Design review: a helical minibinder for polyhydroxyalkanoic acid synthase

The site on this target, a polyhydroxyalkanoic acid synthase from Comamonas, poses a mixed chemical problem. Its centre is greasy, built from phenylalanine, leucine, methionine and isoleucine side chains on helices, while its edges carry lysines, an aspartate and a polar asparagine in a loop. A binder has to cover the greasy part closely without leaving its own charges or polar groups badly matched at the rim. The structures and the effects described here are all computed from modelled interfaces; no experiment has tested them.

Target sequence: MSQILIERQHALGLPVVRQHAQTWASKASDKFGVQCRYEAGDQQDVLHFEGNGIEGQLHVTETQLRLQAQLGFLAAMFQDQIEAKLNAQFDEMLQAA

Starting binder, 92 residues: NRLARIYALLDRLEAEMVAILSEQAPLDRRRDELLRRINGEEGAEAPGRPEDVEELREVMRRLMKLARRAARLRRRMVRAEAARRAEIARRQ

Folding the sequences together gives this model.
Amino acid sequence: MSQILIERQHALGLPVVRQHAQTWASKASDKFGVQCRYEAGDQQDVLHFEGNGIEGQLHVTETQLRLQAQLGFLAAMFQDQIEAKLNAQFDEMLQAA
Amino acid sequence: NRLARIYALLDRLEAEMVAILSEQAPLDRRRDELLRRINGEEGAEAPGRPEDVEELREVMRRLMKLARRAARLRRRMVRAEAARRAEIARRQ
Repeated sequence: MSQILIERQHALGLPVVRQHAQTWASKASDKFGVQCRYEAGDQQDVLHFEGNGIEGQLHVTETQLRLQAQLGFLAAMFQDQIEAKLNAQFDEMLQAA
Repeated sequence: NRLARIYALLDRLEAEMVAILSEQAPLDRRRDELLRRINGEEGAEAPGRPEDVEELREVMRRLMKLARRAARLRRRMVRAEAARRAEIARRQ
């Protein structure tokens, strides 16, 4: 069972980081061919994604981003590359604010 | 310039990765259904048939071919990422 776990702290606040997360979800859907569903909440938003042997959630709060993803067999062969890409994307997302 | 060519290569390799994963998804689903039929498991969409074993063999063969493509692609991606790191370091 291959799993990616990524956590980031931020000081952007929920309204700002929500915008960035929704933009990221659109780009990830287009680029990786996954289906995304964004649920805004009171204290936490949750982005669900699934497709092409990748499934998981991105939790978005006032101060944190937390990604959990499970990878199927072939996707797991690219785990290092996928994780590096995700880390870079989150770094860029949090710097752009 | 050289860095731009490396990023273009990485984009093409990433697109190939997505293509492999997209091609694999229906094969994974078919493999799982065939296994349910062959094993008599609850939830099969149809009853098992003698042909299911031969179809499963073909699905597994195609998945193995995809896995070999994925392994070659992974090595190319590792080399391209190393080239990117080296080029960035040279510019500092």

Two binder helices make the starting interface. On helix 1, Glu14 forms salt bridges with target Lys31 and Lys85, Met17 covers Phe78 and Ile82, Val18 meets Phe32, and Leu21 sits over Asn52, Leu74 and Ala75. Ser22 hydrogen-bonds to Asn52, and Gln24 rests on Leu74. On helix 2, Ala70, Leu73 and Met77 gather around target Phe78, while Arg74 hydrogen-bonds to the backbone of Met77 and pairs with Asp80. This is the first parent sequence; each step below is compared with the parent sequence of its moment.

1. Leu73→Phe, Arg74→Tyr and Glu81→Arg together are predicted to destabilize the complex strongly, so the parent sequence stays. In the parent, Leu73 and Arg74 both lie against target Phe78, and Arg74 also pairs with Asp80; Glu81 has no steady contact. The variant's modelled pose is too uncertain to give new contacts. Tyrosine cannot replace arginine's positive charge beside Asp80, which may contribute, but the three substitutions are not separated.

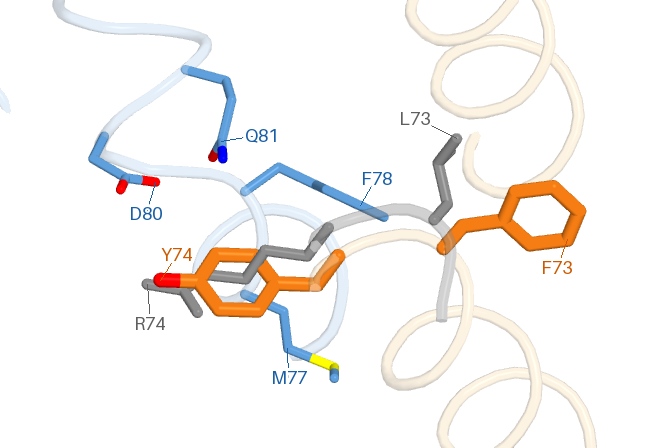
Close-up of Leu73→Phe and Arg74→Tyr, old side chains gray and new ones orange, with target Met77, Phe78, Asp80 and Gln81 in blue. Here and below, any dashes link polar atoms that lie close in one sampled model; the discussion ignores those that don't recur across predictions.

2. The next step combines Gln24→Met, Leu73→Met and Val78→His, and is predicted to destabilize the complex strongly. The parent sequence is kept. Met24 still rests on target Leu74, Met73 still covers Phe78, and residue 78 makes only slight contact with Gln81 before and after. These contacts do not explain the size of the loss.

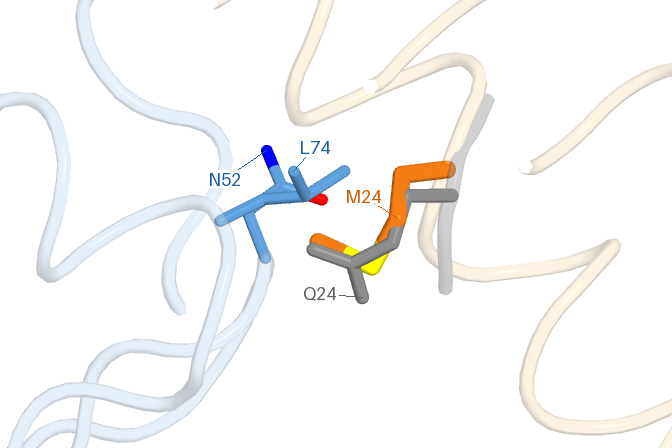
Close-up of Gln24→Met, with target Asn52 and Leu74.

3. Asn1→Ser and Glu14→Phe are made together, and the pair is predicted to stabilize the complex. Residue 1 touches nothing on the target in either form. At position 14, the salt bridges to target Lys31 and Lys85 disappear, and Phe14 instead lies against Lys31, Phe32 and Lys85; elsewhere, Ser22 loses its hydrogen bond to Asn52. A likely reason is that an aromatic ring suits Phe32 better than a charged side chain does. Both substitutions enter the new parent sequence.

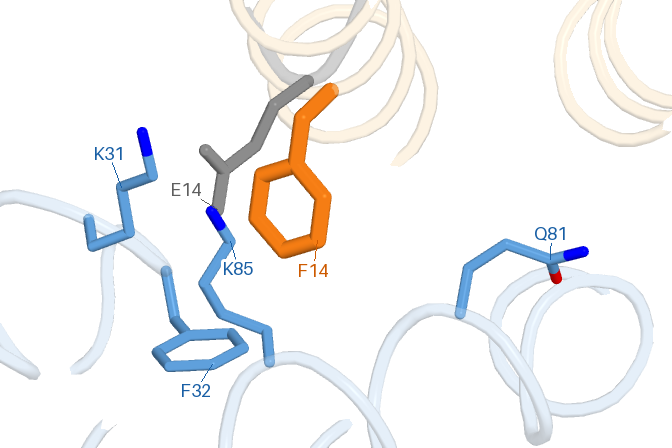
Close-up of Glu14→Phe, with target Lys31, Phe32, Gln81 and Lys85.

4. Phe14→Ile with Gln24→Lys is predicted to destabilize the complex strongly, and neither is kept. The parent's Phe14 covers target Lys31, Phe32 and Lys85, and its Gln24 rests on Leu74. No reliable pose emerges for the variant, so its contacts cannot be read. Isoleucine is greasy but lacks an aromatic ring, and lysine brings a charge towards a greasy leucine; either could matter.

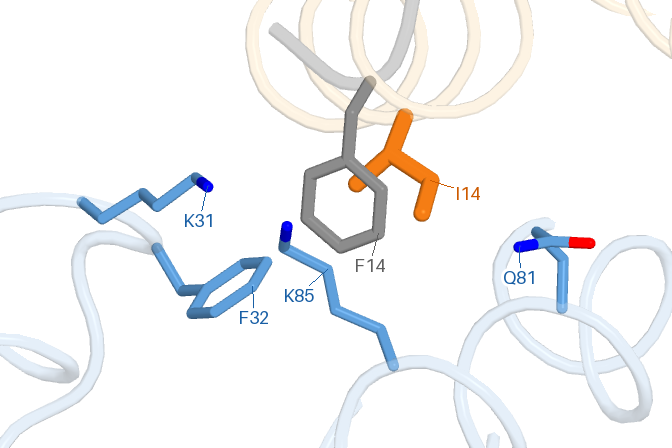
Close-up of Phe14→Ile, with target Lys31, Phe32, Gln81 and Lys85.

5. Phe14→Ile returns, now with Leu21→Asn and Ala25→Ile, and this set too is predicted to destabilize the complex strongly. The parent sequence is unchanged. Leu21 had covered target Asn52, Leu74 and Ala75, while Ala25 only grazed Asn52. The variant's pose is again unreliable. Putting polar asparagine where leucine met a largely greasy patch is a plausible cost, though not an isolated one.

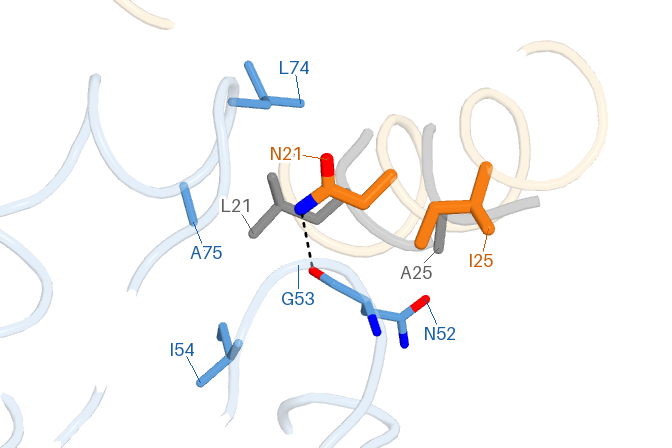
Close-up of Leu21→Asn and Ala25→Ile, with target Asn52, Gly53, Ile54, Leu74 and Ala75.

6. Phe14→Tyr and Arg74→Glu together are predicted to destabilize the complex, and the parent sequence stands. Tyr14 gives up target Lys31 and Phe32, keeps Lys85, and gains contact with Gln81, including a hydrogen bond to its backbone. Glu74 keeps its place against Phe78 but loses the hydrogen bond to the backbone of Met77. Ser22 regains its hydrogen bond to Asn52, which does not offset the loss. A negative charge at 74, near target Asp80, is probably unfavorable.

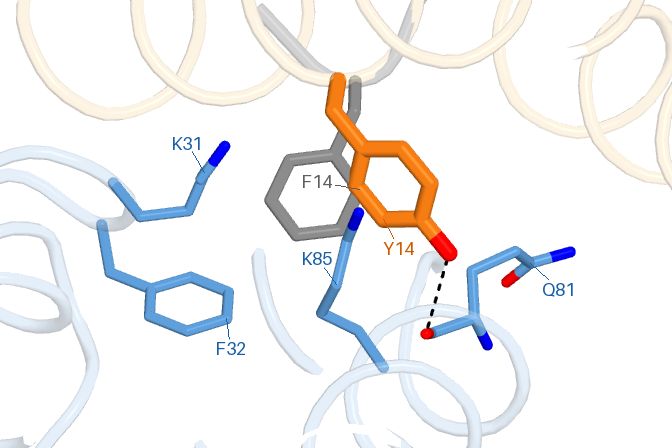
Close-up of Phe14→Tyr, with target Lys31, Phe32, Gln81 and Lys85.

7. Arg74→Gln and Glu81→Asn are predicted to leave the stability of the complex about the same, so the parent sequence is retained. Gln74 still lies against target Phe78 but no longer hydrogen-bonds to the backbone of Met77. Residue 81 goes from slight contact with Gln81 to none. The model seems to ask little of that lost hydrogen bond, provided an uncharged side chain still covers Phe78.

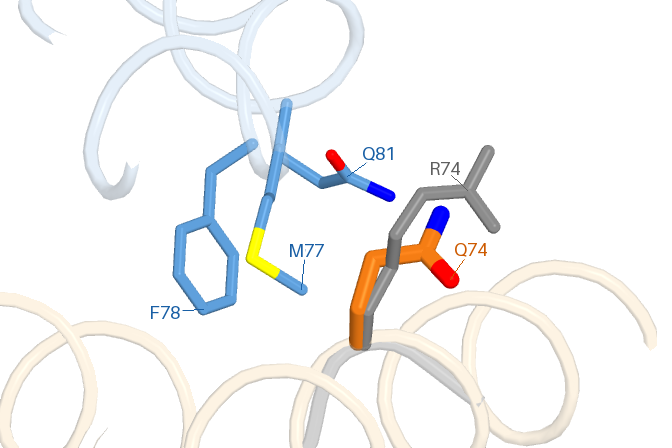
Close-up of Arg74→Gln, with target Met77, Phe78 and Gln81.

8. Phe14→Arg, Ser22→Ala and Ala67→Arg form a set predicted to destabilize the complex strongly; none is carried forward. In the parent, Phe14 covers target Lys31, Phe32 and Lys85, Ser22 touches Asn52 lightly, and Ala67 grazes Leu74 and Met77. The variant has no dependable pose. Arginine at 14 would bring positive charge towards two target lysines, a likely source of repulsion.

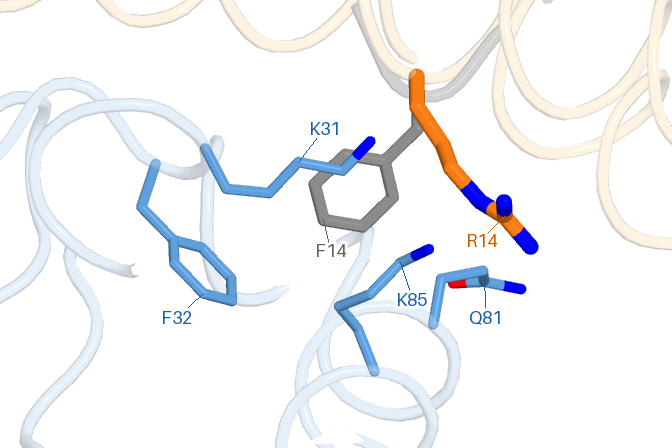
Close-up of Phe14→Arg, the variant laid onto the earlier design's pose, with target Lys31, Phe32, Gln81 and Lys85.

9. Ser22→Ala, Gln24→Gly and Asp28→Glu are predicted, as a set, to stabilize the complex, and all three join the parent sequence. Ala22 still touches target Asn52 only lightly, and Gly24 keeps little of the old contact with Leu74. Glu28, where Asp28 had no steady contact, hydrogen-bonds to the backbone of Phe73 and Leu74 and lies against Phe73. Leu21 also reaches Phe78, Ala25 meets Asn52, and Leu66 meets Leu74. Glutamate's extra length may help it reach the target, but the gain belongs to the set.

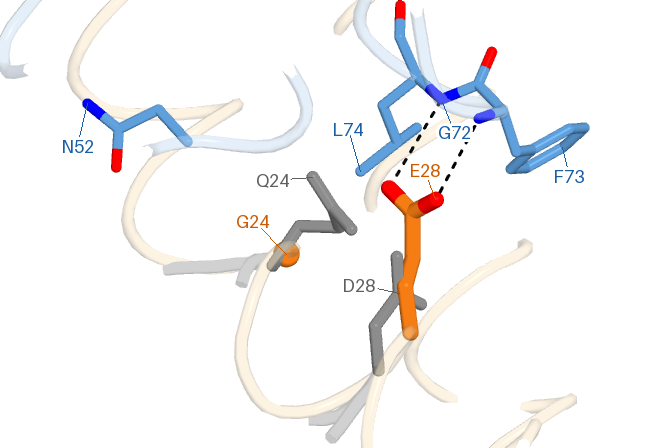
Close-up of Asp28→Glu and Gln24→Gly, with target Asn52, Gly72, Phe73 and Leu74.

10. Phe14→Thr and Ala70→Val are predicted to destabilize the complex, so the parent sequence remains. Thr14 loses target Phe32 and only grazes Lys31 and Lys85. Val70 covers Met77 and Phe78 just as Ala70 did, while Met17 gains Phe32 and Ala67 gains Met77. Threonine is probably too small to fill the place of phenylalanine.

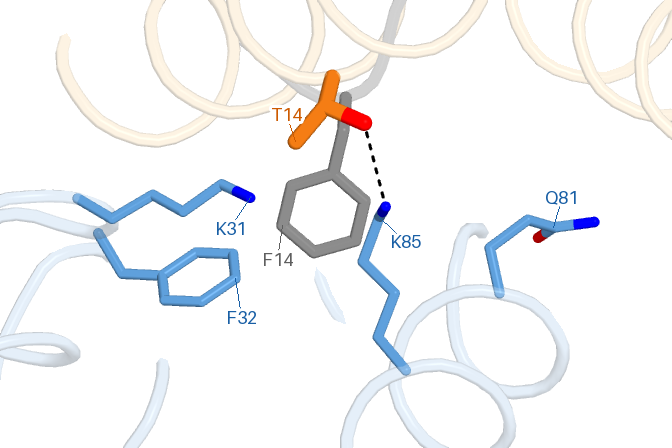
Close-up of Phe14→Thr, with target Lys31, Phe32, Gln81 and Lys85.

11. With Leu21→Val, Ala22→Asn and Arg74→Gly, the complex is predicted to be destabilized, and the parent sequence is kept. Val21 holds target Ala75 and Phe78 but loses Asn52 and Leu74. Asn22 gains a hydrogen bond to Asn52. Gly74 gives up the hydrogen bond to the backbone of Met77 and the salt bridge with Asp80, leaving slight contact with Phe78 and Gln81. Lost side-chain bulk at 21 and 74 plausibly outweighs the new polar contact.

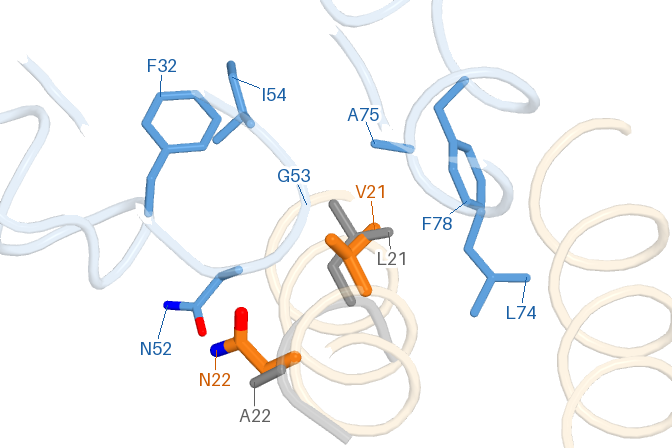
Close-up of Leu21→Val and Ala22→Asn, with target Phe32, Asn52, Gly53, Ile54, Leu74, Ala75 and Phe78.

12. Leu66→Phe, Ala67→Thr and Ala70→Ile are predicted to destabilize the complex; the parent sequence stays. Phe66 still meets target Leu74, Thr67 adds Met77 to Phe73, and Ile70 adds Leu74 to Met77 and Phe78. Meanwhile Ala25 loses Asn52, Glu28 trades Phe73 for Leu74, and Arg74 loses Phe78. The larger side chains may disturb neighboring contacts, so more contact at the changed positions is no gain overall.

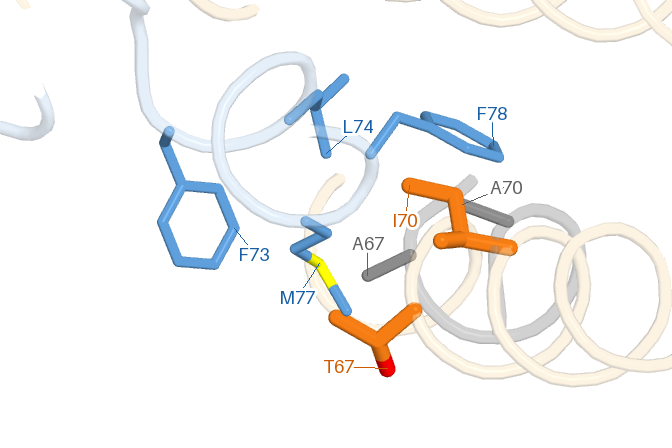
Close-up of Ala70→Ile and Ala67→Thr, with target Phe73, Leu74, Met77 and Phe78.

13. Ala22→Ser and Glu28→Asp are predicted to make little difference to stability, and the parent sequence holds. Ser22 touches target Asn52 as lightly as Ala22 did. Asp28 loses the hydrogen bonds to the backbone of Phe73 and Leu74 and merely grazes Phe73. The Glu28 contacts therefore look less decisive than they appear in the model.

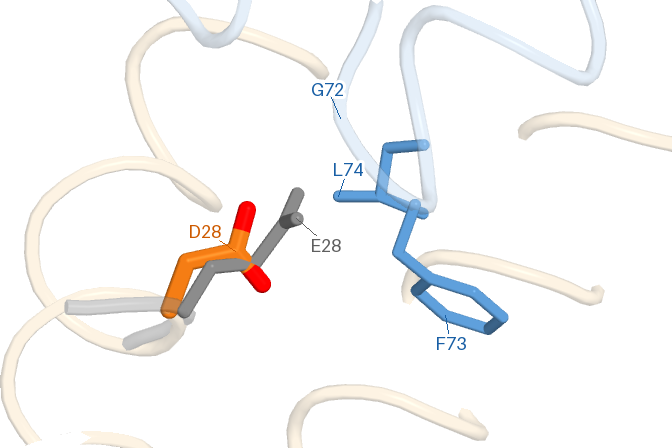
Close-up of Glu28→Asp, with target Gly72, Phe73 and Leu74.

14. Ala46→Gly and Leu66→Phe also leave predicted stability about the same, and neither is adopted. Residue 46 sits in a loop away from the target. Phe66 lies against target Leu74, as Leu66 does; Glu28 gains contact with Leu74 but loses its hydrogen bond to that residue's backbone, and Ala67 gains Met77. Both side chains at 66 are greasy, which probably suits Leu74.

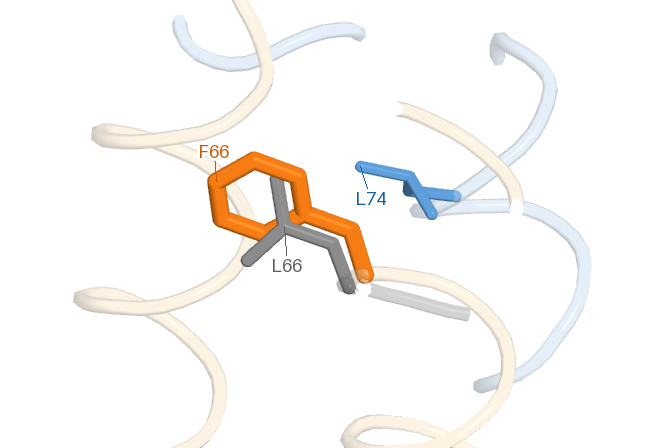
Close-up of Leu66→Phe, with target Leu74.

15. Met17→Trp and Val18→Ile are predicted to destabilize the complex strongly, and the parent sequence is unchanged. Trp17 keeps target Phe78 and Ile82 and adds Phe32; Ile18 keeps Phe32. Elsewhere, Asp11 loses its salt bridge with Lys31, Leu21 loses Phe78, and Met77 loses Gln81. The added bulk may displace these neighbors.

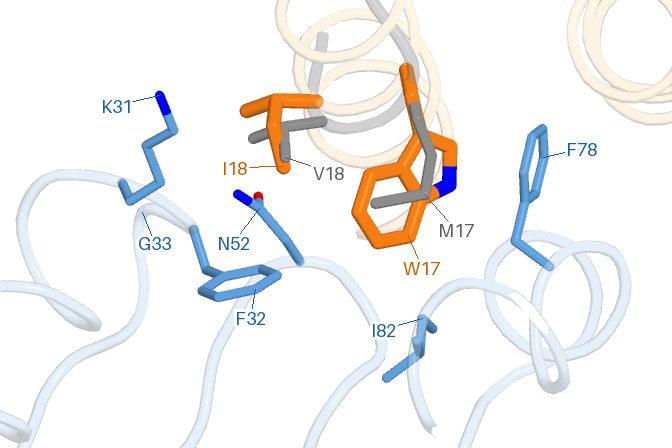
Close-up of Met17→Trp and Val18→Ile, with target Lys31, Phe32, Gly33, Asn52, Phe78 and Ile82.

16. Leu63→Met and Leu66→Met are predicted to leave the complex about as stable as before, so the parent sequence stays. Met63 makes fuller contact with target Phe73 than Leu63, which only grazes Phe73 and Leu74. Met66 covers Leu74 as before. Swapping one greasy side chain for another seems to change little here.

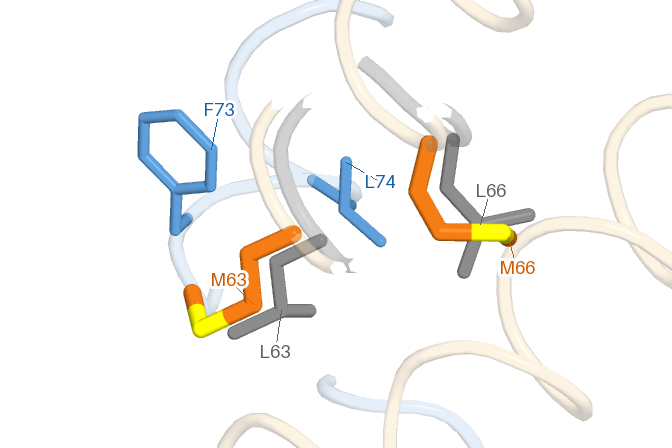
Close-up of Leu63→Met and Leu66→Met, with target Phe73 and Leu74.

The best sequence is the parent formed at step 9, carrying Asn1→Ser, Glu14→Phe, Ser22→Ala, Gln24→Gly and Asp28→Glu. It is predicted to form a far more stable complex than the starting binder.

Final binder: SRLARIYALLDRLFAEMVAILAEGAPLERRRDELLRRINGEEGAEAPGRPEDVEELREVMRRLMKLARRAARLRRRMVRAEAARRAEIARRQ

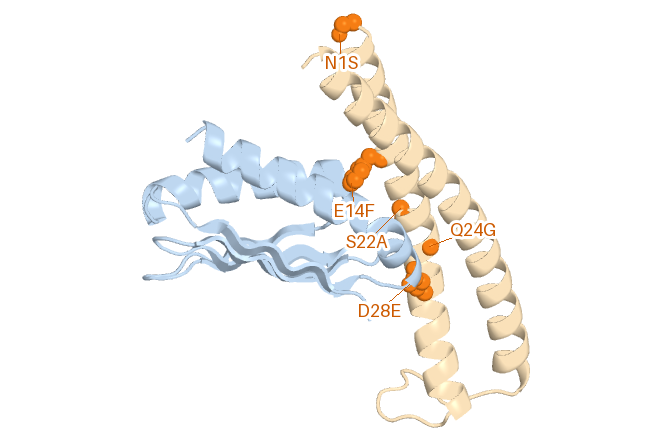
The whole final complex, target pale blue and binder pale orange, with the side chains that differ from the start shown as orange spheres.

What this target wants from a binder, as far as the predictions go, is a close greasy core with well-matched charges at its edge. Position 14 favors phenylalanine against target Phe32 and the two lysines; isoleucine, tyrosine, arginine and threonine all appear in losing sets, though never alone. Leucine at 21 and 73, methionine at 17 and valine at 18 carry the centre, and every set that changes them is predicted to lose. Position 66 needs a greasy side chain, with leucine, phenylalanine and methionine all tolerated. Position 70 is safest as alanine, since valine and isoleucine occur only in losing sets.

At 74, arginine serves well and glutamine appears tolerable, while tyrosine, glutamate and glycine come with losses. Position 22 accepts alanine or serine, and 28 accepts glutamate or aspartate. Glycine at 24 belongs to the best sequence, but its own share is unknown. The predictions favor avoiding positive charge near Lys31 and Lys85, negative charge near Asp80, and extra bulk where the helices already fit closely. They also caution against counting contacts as proof: several losing sets keep or even add them.